Client: A tryptophan sits beside a valine and a proline on the strand-rich face of Aec69, a bacterial protein, and I have a minibinder for that site.

The target is: MPSVSRLVKGLPVIAGLMLCHLSSAYADEQRYISIRNTDTVWVPGNVCVYQFRLDNGGSGEGFGPLTLSLRLKDKSGNTLAMGNMEVAPFGDSDAPRSQEAFLEHECVENVSAVEIMKATEERNGHQVRLPLSVFDPQYYQPLSVSVAGKKAS

The starting binder is: NLFEEQFEELRGYSAPHRLLFLVWFGKRTVRRMEKDGEDPRDIRAAVLYFMDFADRFVAENPDLDENSQGYYELFMEDLRYLLRKAERAIAAQ

In silico complex, binder last:
């Protein structure tokens, strides 16, 4: 949305500037992360490593380091385990748009889904809560991803 | 070293599986070193080690599928970024 253009050819308008200020407040809610599980690997020591890909969708505003609190679930929705996944920065205009991240946990049987319970972002040395509405889970085998408190589909 | 010991334990696994282990272990190692505030010269050495190991692994496995080639390429891009970061930290000392 322009406001302004730069506007110039004409001249659109000063009233647009007021709307642009409201748009700025709205723009803070437009950060976006698609996330999907892409693979699982067994590693020595009976550890399972679940790989995810996070992508900012080309939104142009990136993310600092993230910590996601994840819940591993079976197909009936029972909690099997919980863990934290750290994500390196991504999505800024000079950096890769997407990032791989890994949740590590002692292997448990029957994992079929992952639920995002909480996310924080490091901003200027401080941990700041990231609203879960930024996540757009994508289904991919072997594990589905969901966001806590959000209705599926 | 521990990486090579564990990588050898996976010698009976598929090349894509072993590659994903390498990617995971390498990124985990460098991130931990950065988080622990280790000497950036040691971080550079670790990055160079994993770049060389990955390059040799892919050369030894020329029939890796397209998905695995993609993981390798993304890994190398990340490692080149981490290398530049470590080199800047060294220069700032």

How do they meet?

Consultant: The binder's first helix and following loop lie against target Trp42 and Pro44, its second helix crosses the strands, and its fourth touches target Gln51. All structures and binding changes here come from computed predictions of the interface, not measurements. Each binder mutant is compared with the parent, the best design so far.

Client: What does arginine 31 to phenylalanine do to binding?

Consultant: Predicted binding improves, and this becomes the parent. On helix 2, arginine only grazes target Ala88, whereas phenylalanine rests against Glu86, Val87 and Ala88. The ring probably covers this patch better.

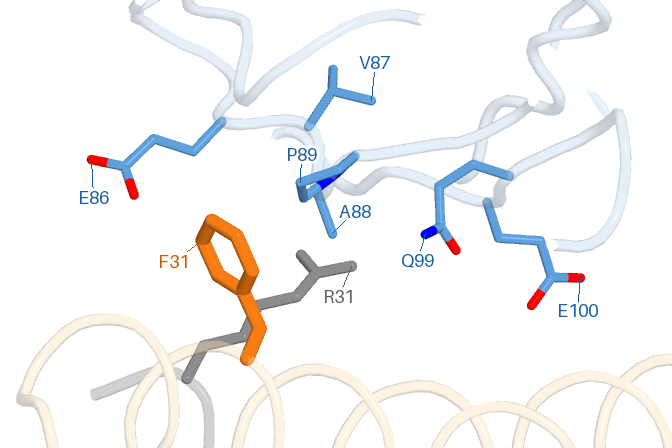
Arginine 31 to phenylalanine near target Glu86, Val87 and Ala88, with the old side chain gray, the new orange and target residues blue. These views use one predicted model apiece and draw its polar contacts as dashes; the text follows the consensus of the predictions, so the two can differ.

Client: Does the tyrosine 71 to lysine mutant bind worse than the parent?

Consultant: No, it is predicted to bind better, and it carries forward. This helix 4 position trades a hydrogen bond to the backbone of target Thr38 for a salt bridge with Asp39, suggesting that positive charge suits the spot.

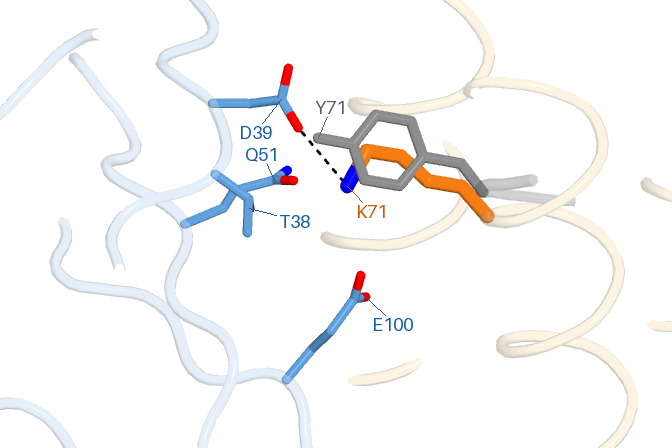
Tyrosine 71 to lysine near target Thr38 and Asp39.

Client: Is binding gained or reduced with tryptophan 24 to methionine?

Consultant: Greatly reduced, in the prediction. From helix 2, tryptophan covers target Val43, Val49, Phe102 and Glu104, and hydrogen-bonds to that glutamate. Methionine keeps only Val49 and Phe102, probably because it lacks both the broad ring and the hydrogen-bond donor.

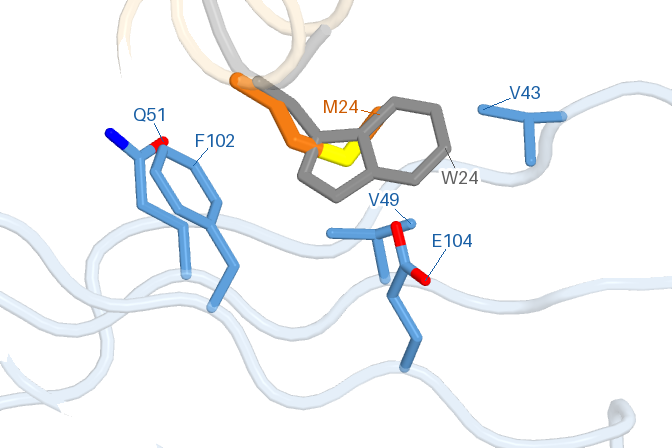
Tryptophan 24 to methionine near target Val43, Val49, Phe102 and Glu104.

Client: What is the effect of pairing that mutation with aspartate 78 to tyrosine?

Consultant: Modelled binding suffers, though less than with methionine alone. The hydrogen bond to target Glu104 is still missing, but Tyr78, on binder helix 4, reaches target Ala88 and may partly compensate.

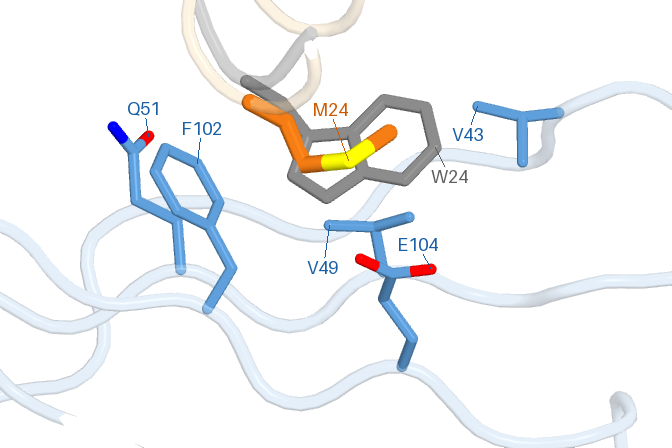
Tryptophan 24 to methionine in the double mutant, near target Val49, Phe102 and Glu104.

Client: Is leucine 10 to phenylalanine, with tyrosine 13 to phenylalanine, worse than the parent?

Consultant: No, predicted binding is comparable, and the parent stays. On helix 1, position 10 shifts from target Trp42 to Val43 while keeping Pro44. In the binder's loop, position 13 lets go of Trp42. The new packing may balance the losses.

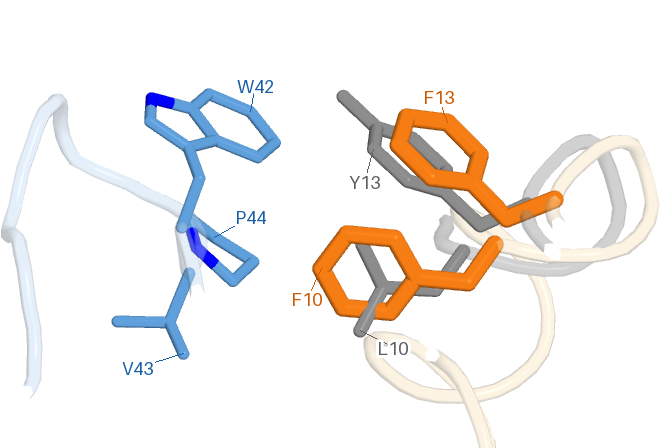
Leucine 10 and tyrosine 13, each to phenylalanine, near target Trp42, Val43 and Pro44.

Client: Does aspartate 78 to methionine raise or lower binding?

Consultant: It lowers predicted binding sharply. Aspartate only brushes target Pro96 and Gln99, and methionine only brushes Gln99, so these contacts do not explain so large a drop.

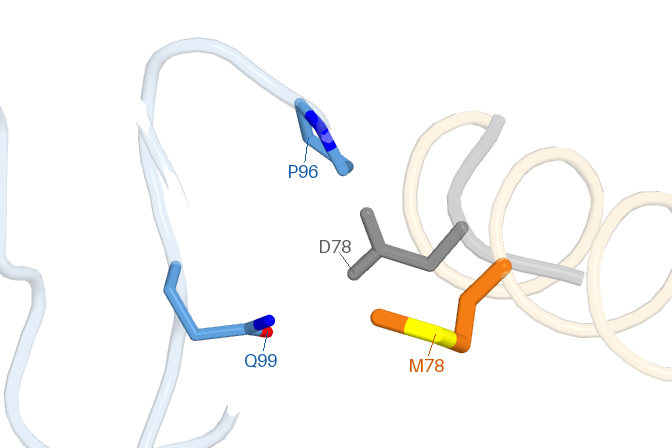
Aspartate 78 to methionine near target Pro96 and Gln99.

Client: Characterise histidine 17 to isoleucine, tryptophan 24 to tyrosine and lysine 27 to serine together.

Consultant: Unfavourable: expected binding suffers. All three lie on helix 2. Isoleucine loses histidine's packing against target Val41 and Trp42 and its hydrogen bond to the Trp42 backbone. Serine loses lysine's bond to target Gln99, while tyrosine keeps tryptophan's contacts. The blame cannot be pinned on one mutation.

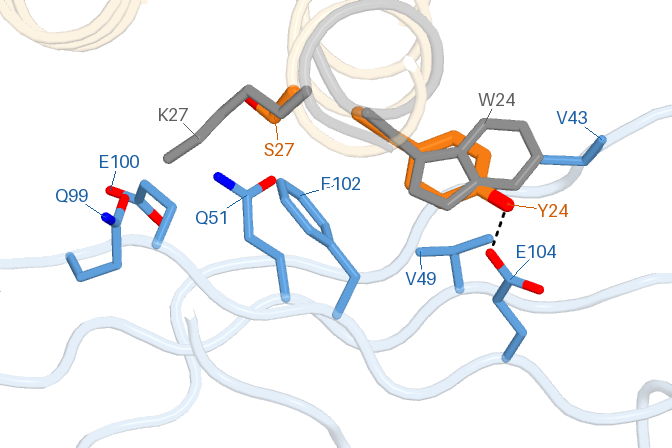
Tryptophan 24 to tyrosine and lysine 27 to serine near target Gln99, Phe102 and Glu104.

Client: Is aspartate 78 to threonine worse than the parent?

Consultant: Yes, it is predicted to be worse. Threonine turns a glancing contact with target Gln99 into a hydrogen bond, so the contacts offer no clear reason. Losing the negative charge might matter.

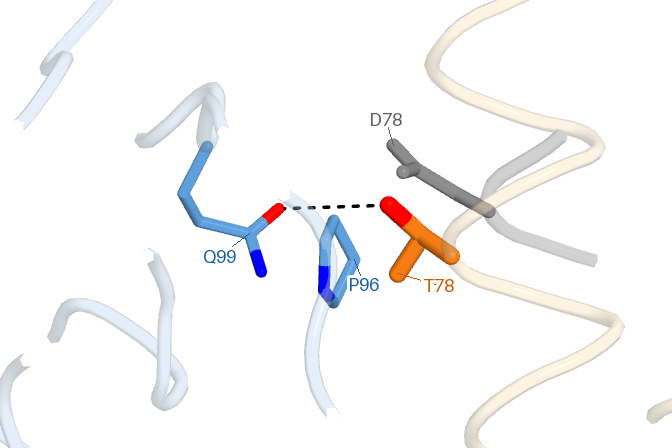
Aspartate 78 to threonine near target Pro96 and Gln99.

Client: Is binding gained or reduced with tyrosine 81 to serine?

Consultant: Computed binding is much reduced. This helix 4 tyrosine lies against the target loop of Asp94, Ala95 and Pro96. Serine makes no lasting contact, presumably because it is too short.

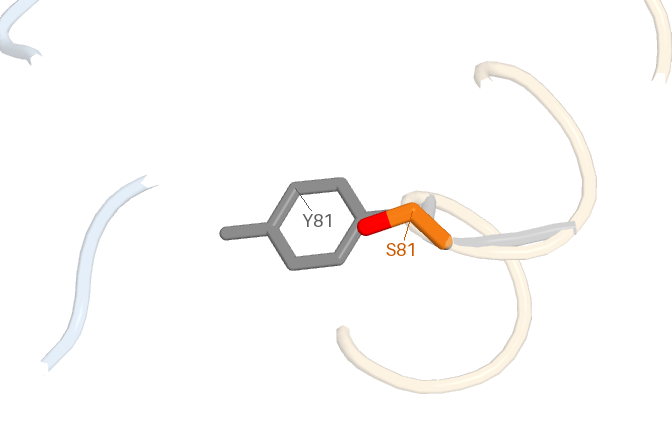
Tyrosine 81 to serine, with the old binder overlaid on the new pose.

Client: How do tyrosine 13 to arginine and leucine 74 to glutamate together affect binding?

Consultant: Predicted binding improves, and both enter the parent. Arginine keeps the contact with target Trp42. On helix 4, leucine scarcely reaches target Arg53, whereas glutamate packs against it and forms a salt bridge. That pairing is a plausible cause, though neither mutation appears alone.

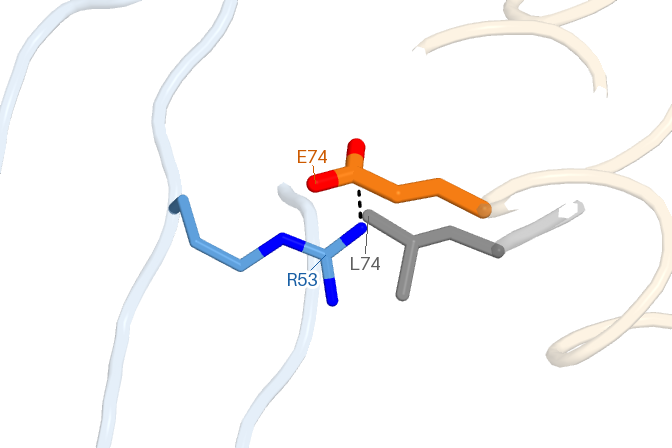
Leucine 74 to glutamate near target Arg53.

Client: Is tryptophan 24 to tyrosine alone worse than this parent?

Consultant: No, they are modelled as comparable, and tryptophan stays. Tyrosine touches the same four target residues and also hydrogen-bonds to Glu104. An aromatic ring bearing a donor seems to be what counts.

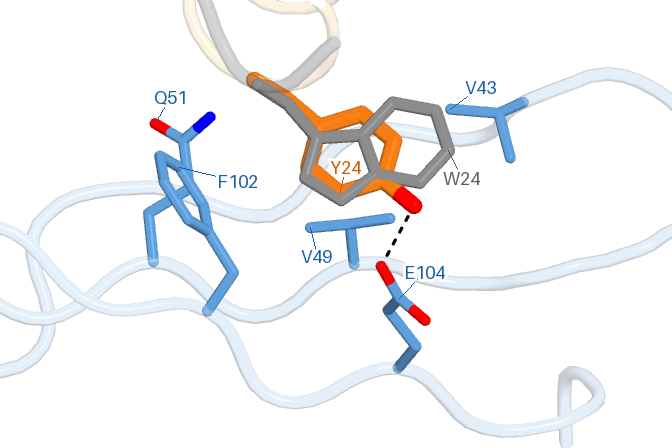
Tryptophan 24 to tyrosine near target Val43, Val49, Phe102 and Glu104.

Client: Does valine 23 to methionine strengthen or weaken binding?

Consultant: Neither; predicted binding is about the same, so valine stays. From helix 2, both side chains merely skim target Glu100 and Phe102, and extra nonpolar length appears to add little.

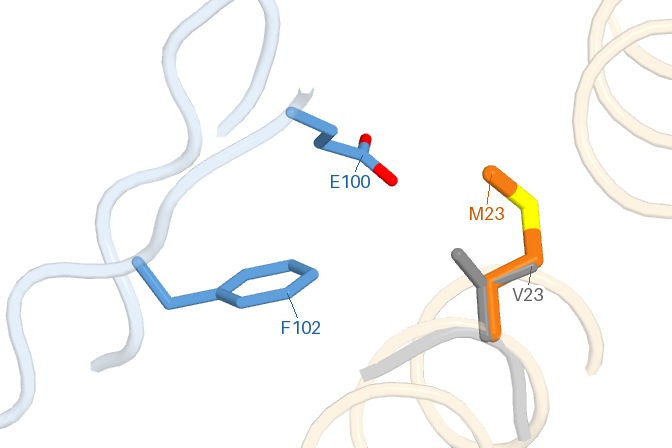
Valine 23 to methionine near target Glu100 and Phe102.

Client: What is the effect of leucine 10 to phenylalanine, lysine 27 to arginine and arginine 88 to leucine?

Consultant: Computed binding suffers. Phenylalanine adds contact with target Val43, but binder Glu9 loses target Pro44 and binder His17 stops packing against target Trp42. Arginine lacks the salt bridge that lysine makes with target Glu100 in this parent. Position 88, on binder helix 4, has no stable contact either way. The mutations' shares cannot be separated.

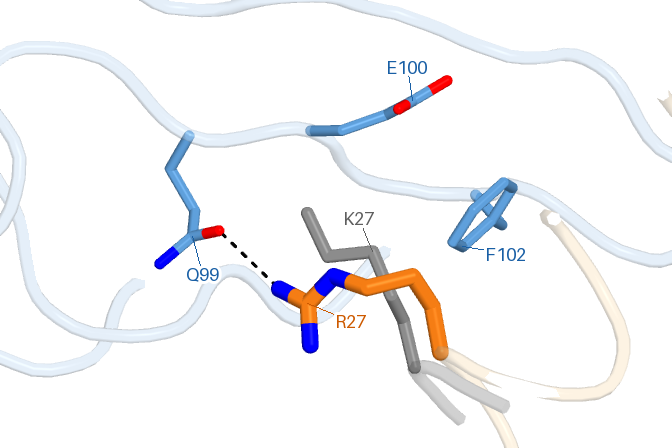
Lysine 27 to arginine near target Gln99, Glu100 and Phe102.

Client: Is a mutant with arginine 13 to isoleucine, phenylalanine 21 to asparagine and aspartate 78 to valine worse than the parent?

Consultant: Yes, it is predicted to be far worse. Isoleucine loses target Trp42. Asparagine, on helix 2, bonds to the Trp42 backbone but gives up phenylalanine's contact with target Pro44. Valine removes the salt bridge that binder Asp78 now makes with target Arg53. Any of these losses could contribute.

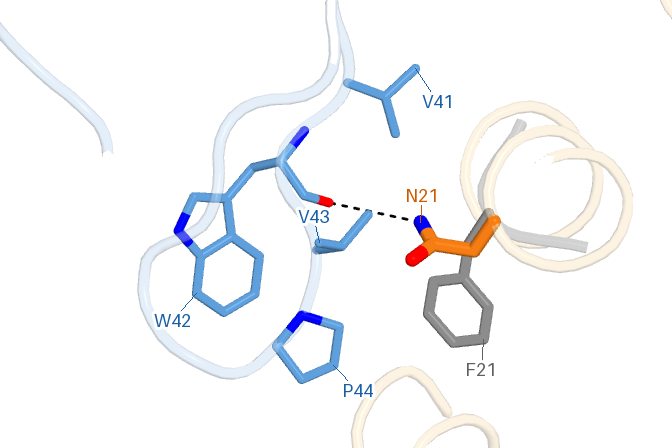
Phenylalanine 21 to asparagine near target Trp42, Val43 and Pro44.

Client: Is binding gained or reduced with histidine 17 to tryptophan?

Consultant: Reduced, as modelled. Tryptophan still lies against target Val41 and Trp42 but lacks the backbone hydrogen bond. Binder Glu9 and Leu10 also lose contacts, so the larger ring may displace helix 1.

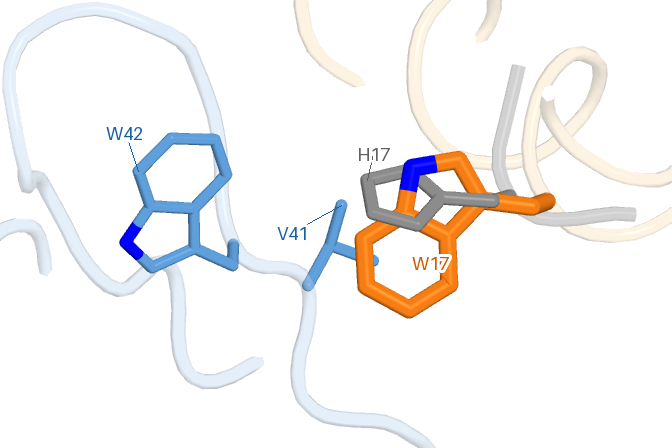
Histidine 17 to tryptophan near target Val41 and Trp42.

Client: What does leucine 10 to tyrosine do?

Consultant: Expected binding suffers. Tyrosine bonds to the backbone of target Trp42, but neither it nor binder Arg13 keeps the packing against that residue. The new bond apparently fails to repay the loss.

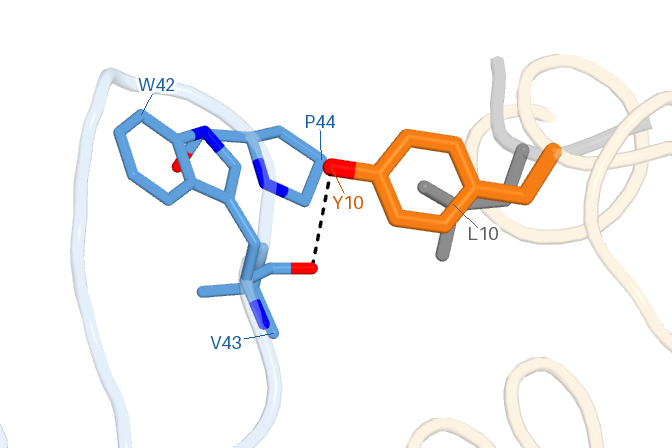
Leucine 10 to tyrosine near target Trp42, Val43 and Pro44.

Client: Is the combination of arginine 13 to lysine, valine 23 to lysine and lysine 27 to leucine worse than the parent?

Consultant: No, it is predicted to bind better, and all three carry forward. Binder Lys13 keeps target Trp42, and Lys23 takes over the salt bridge to target Glu100. Binder Leu27 fits against target Glu100 and Phe102, removing a positive charge from beside target Arg53. The charge may be better placed, though no mutation earns the credit alone.

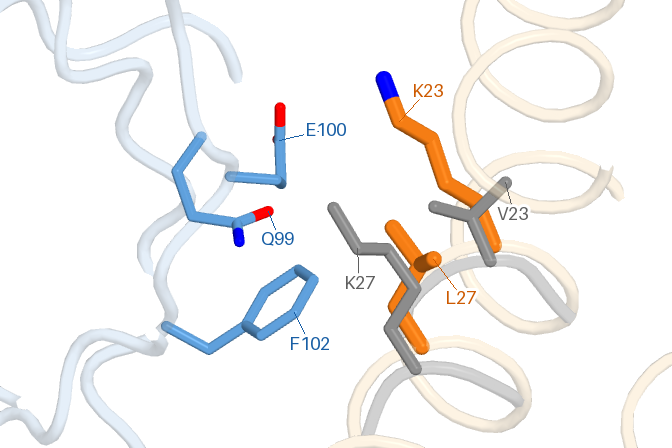
Lysine 27 to leucine and valine 23 to lysine near target Gln99, Glu100 and Phe102.

Client: Does binding rise or fall with leucine 10 to lysine, tryptophan 24 to tyrosine and arginine 88 to glutamine?

Consultant: Predicted binding falls steeply. Lysine bonds to the backbone of target Trp42 but loses leucine's packing against Trp42 and Pro44, while binder His17 loses its own backbone bond. Tyrosine preserves tryptophan's contacts, and glutamine drops only a faint one with target Asp94. Position 10 is the likeliest cause, though it is not isolated.

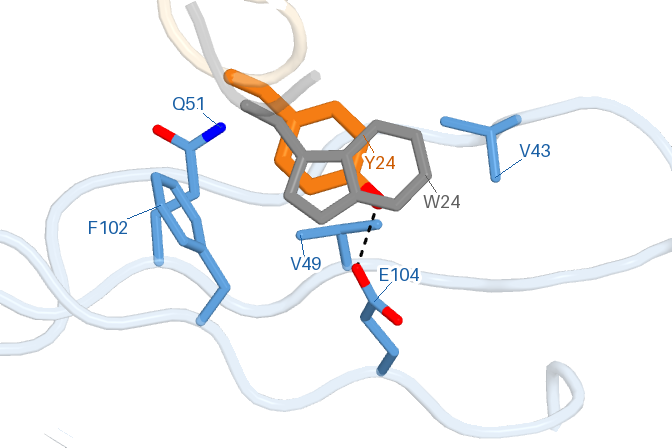
Tryptophan 24 to tyrosine in the triple mutant, near target Val43, Val49, Phe102 and Glu104.

Client: Which design ranks best overall?

Consultant: The one carrying Lys13, Lys23, Leu27, Phe31, Lys71 and Glu74. It is predicted to bind far better than the start, with a confidently modelled interface.

Its sequence is: NLFEEQFEELRGKSAPHRLLFLKWFGLRTVFRMEKDGEDPRDIRAAVLYFMDFADRFVAENPDLDENSQGKYEEFMEDLRYLLRKAERAIAAQ

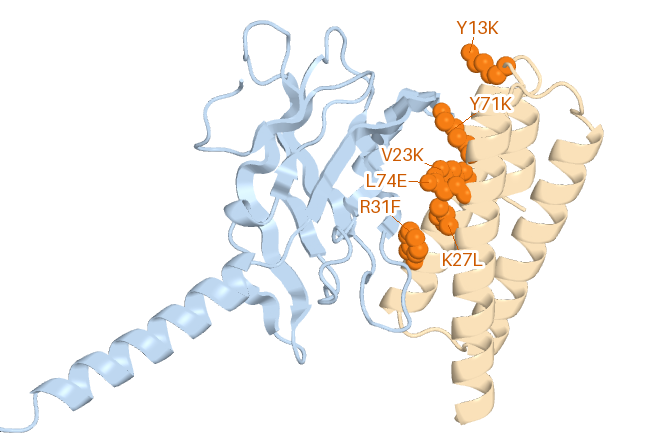
The final complex, with the target pale blue, the binder pale orange and side chains that differ from the start as orange spheres.

Client: What does this target want from a binder?

Consultant: The predictions favour a hydrogen-bonding aromatic at binder position 24, tryptophan or tyrosine, over target Val43, Val49, Phe102 and Glu104. Around target Trp42 and Pro44, they favour nonpolar packing from binder Leu10 and Phe21, with His17 bonding to the backbone. Binder rings at 31 and 81 cover the target loops at Ala88 and Pro96, and Leu27 meets target Phe102.

They also favour matched charges: binder Lys71 opposite target Asp39, Lys23 opposite target Glu100, and Glu74 and Asp78 opposite target Arg53. They argue against removing the rings at 24 or 81, enlarging His17, replacing Asp78, or trading the packing around target Trp42 and Pro44 for a new hydrogen bond.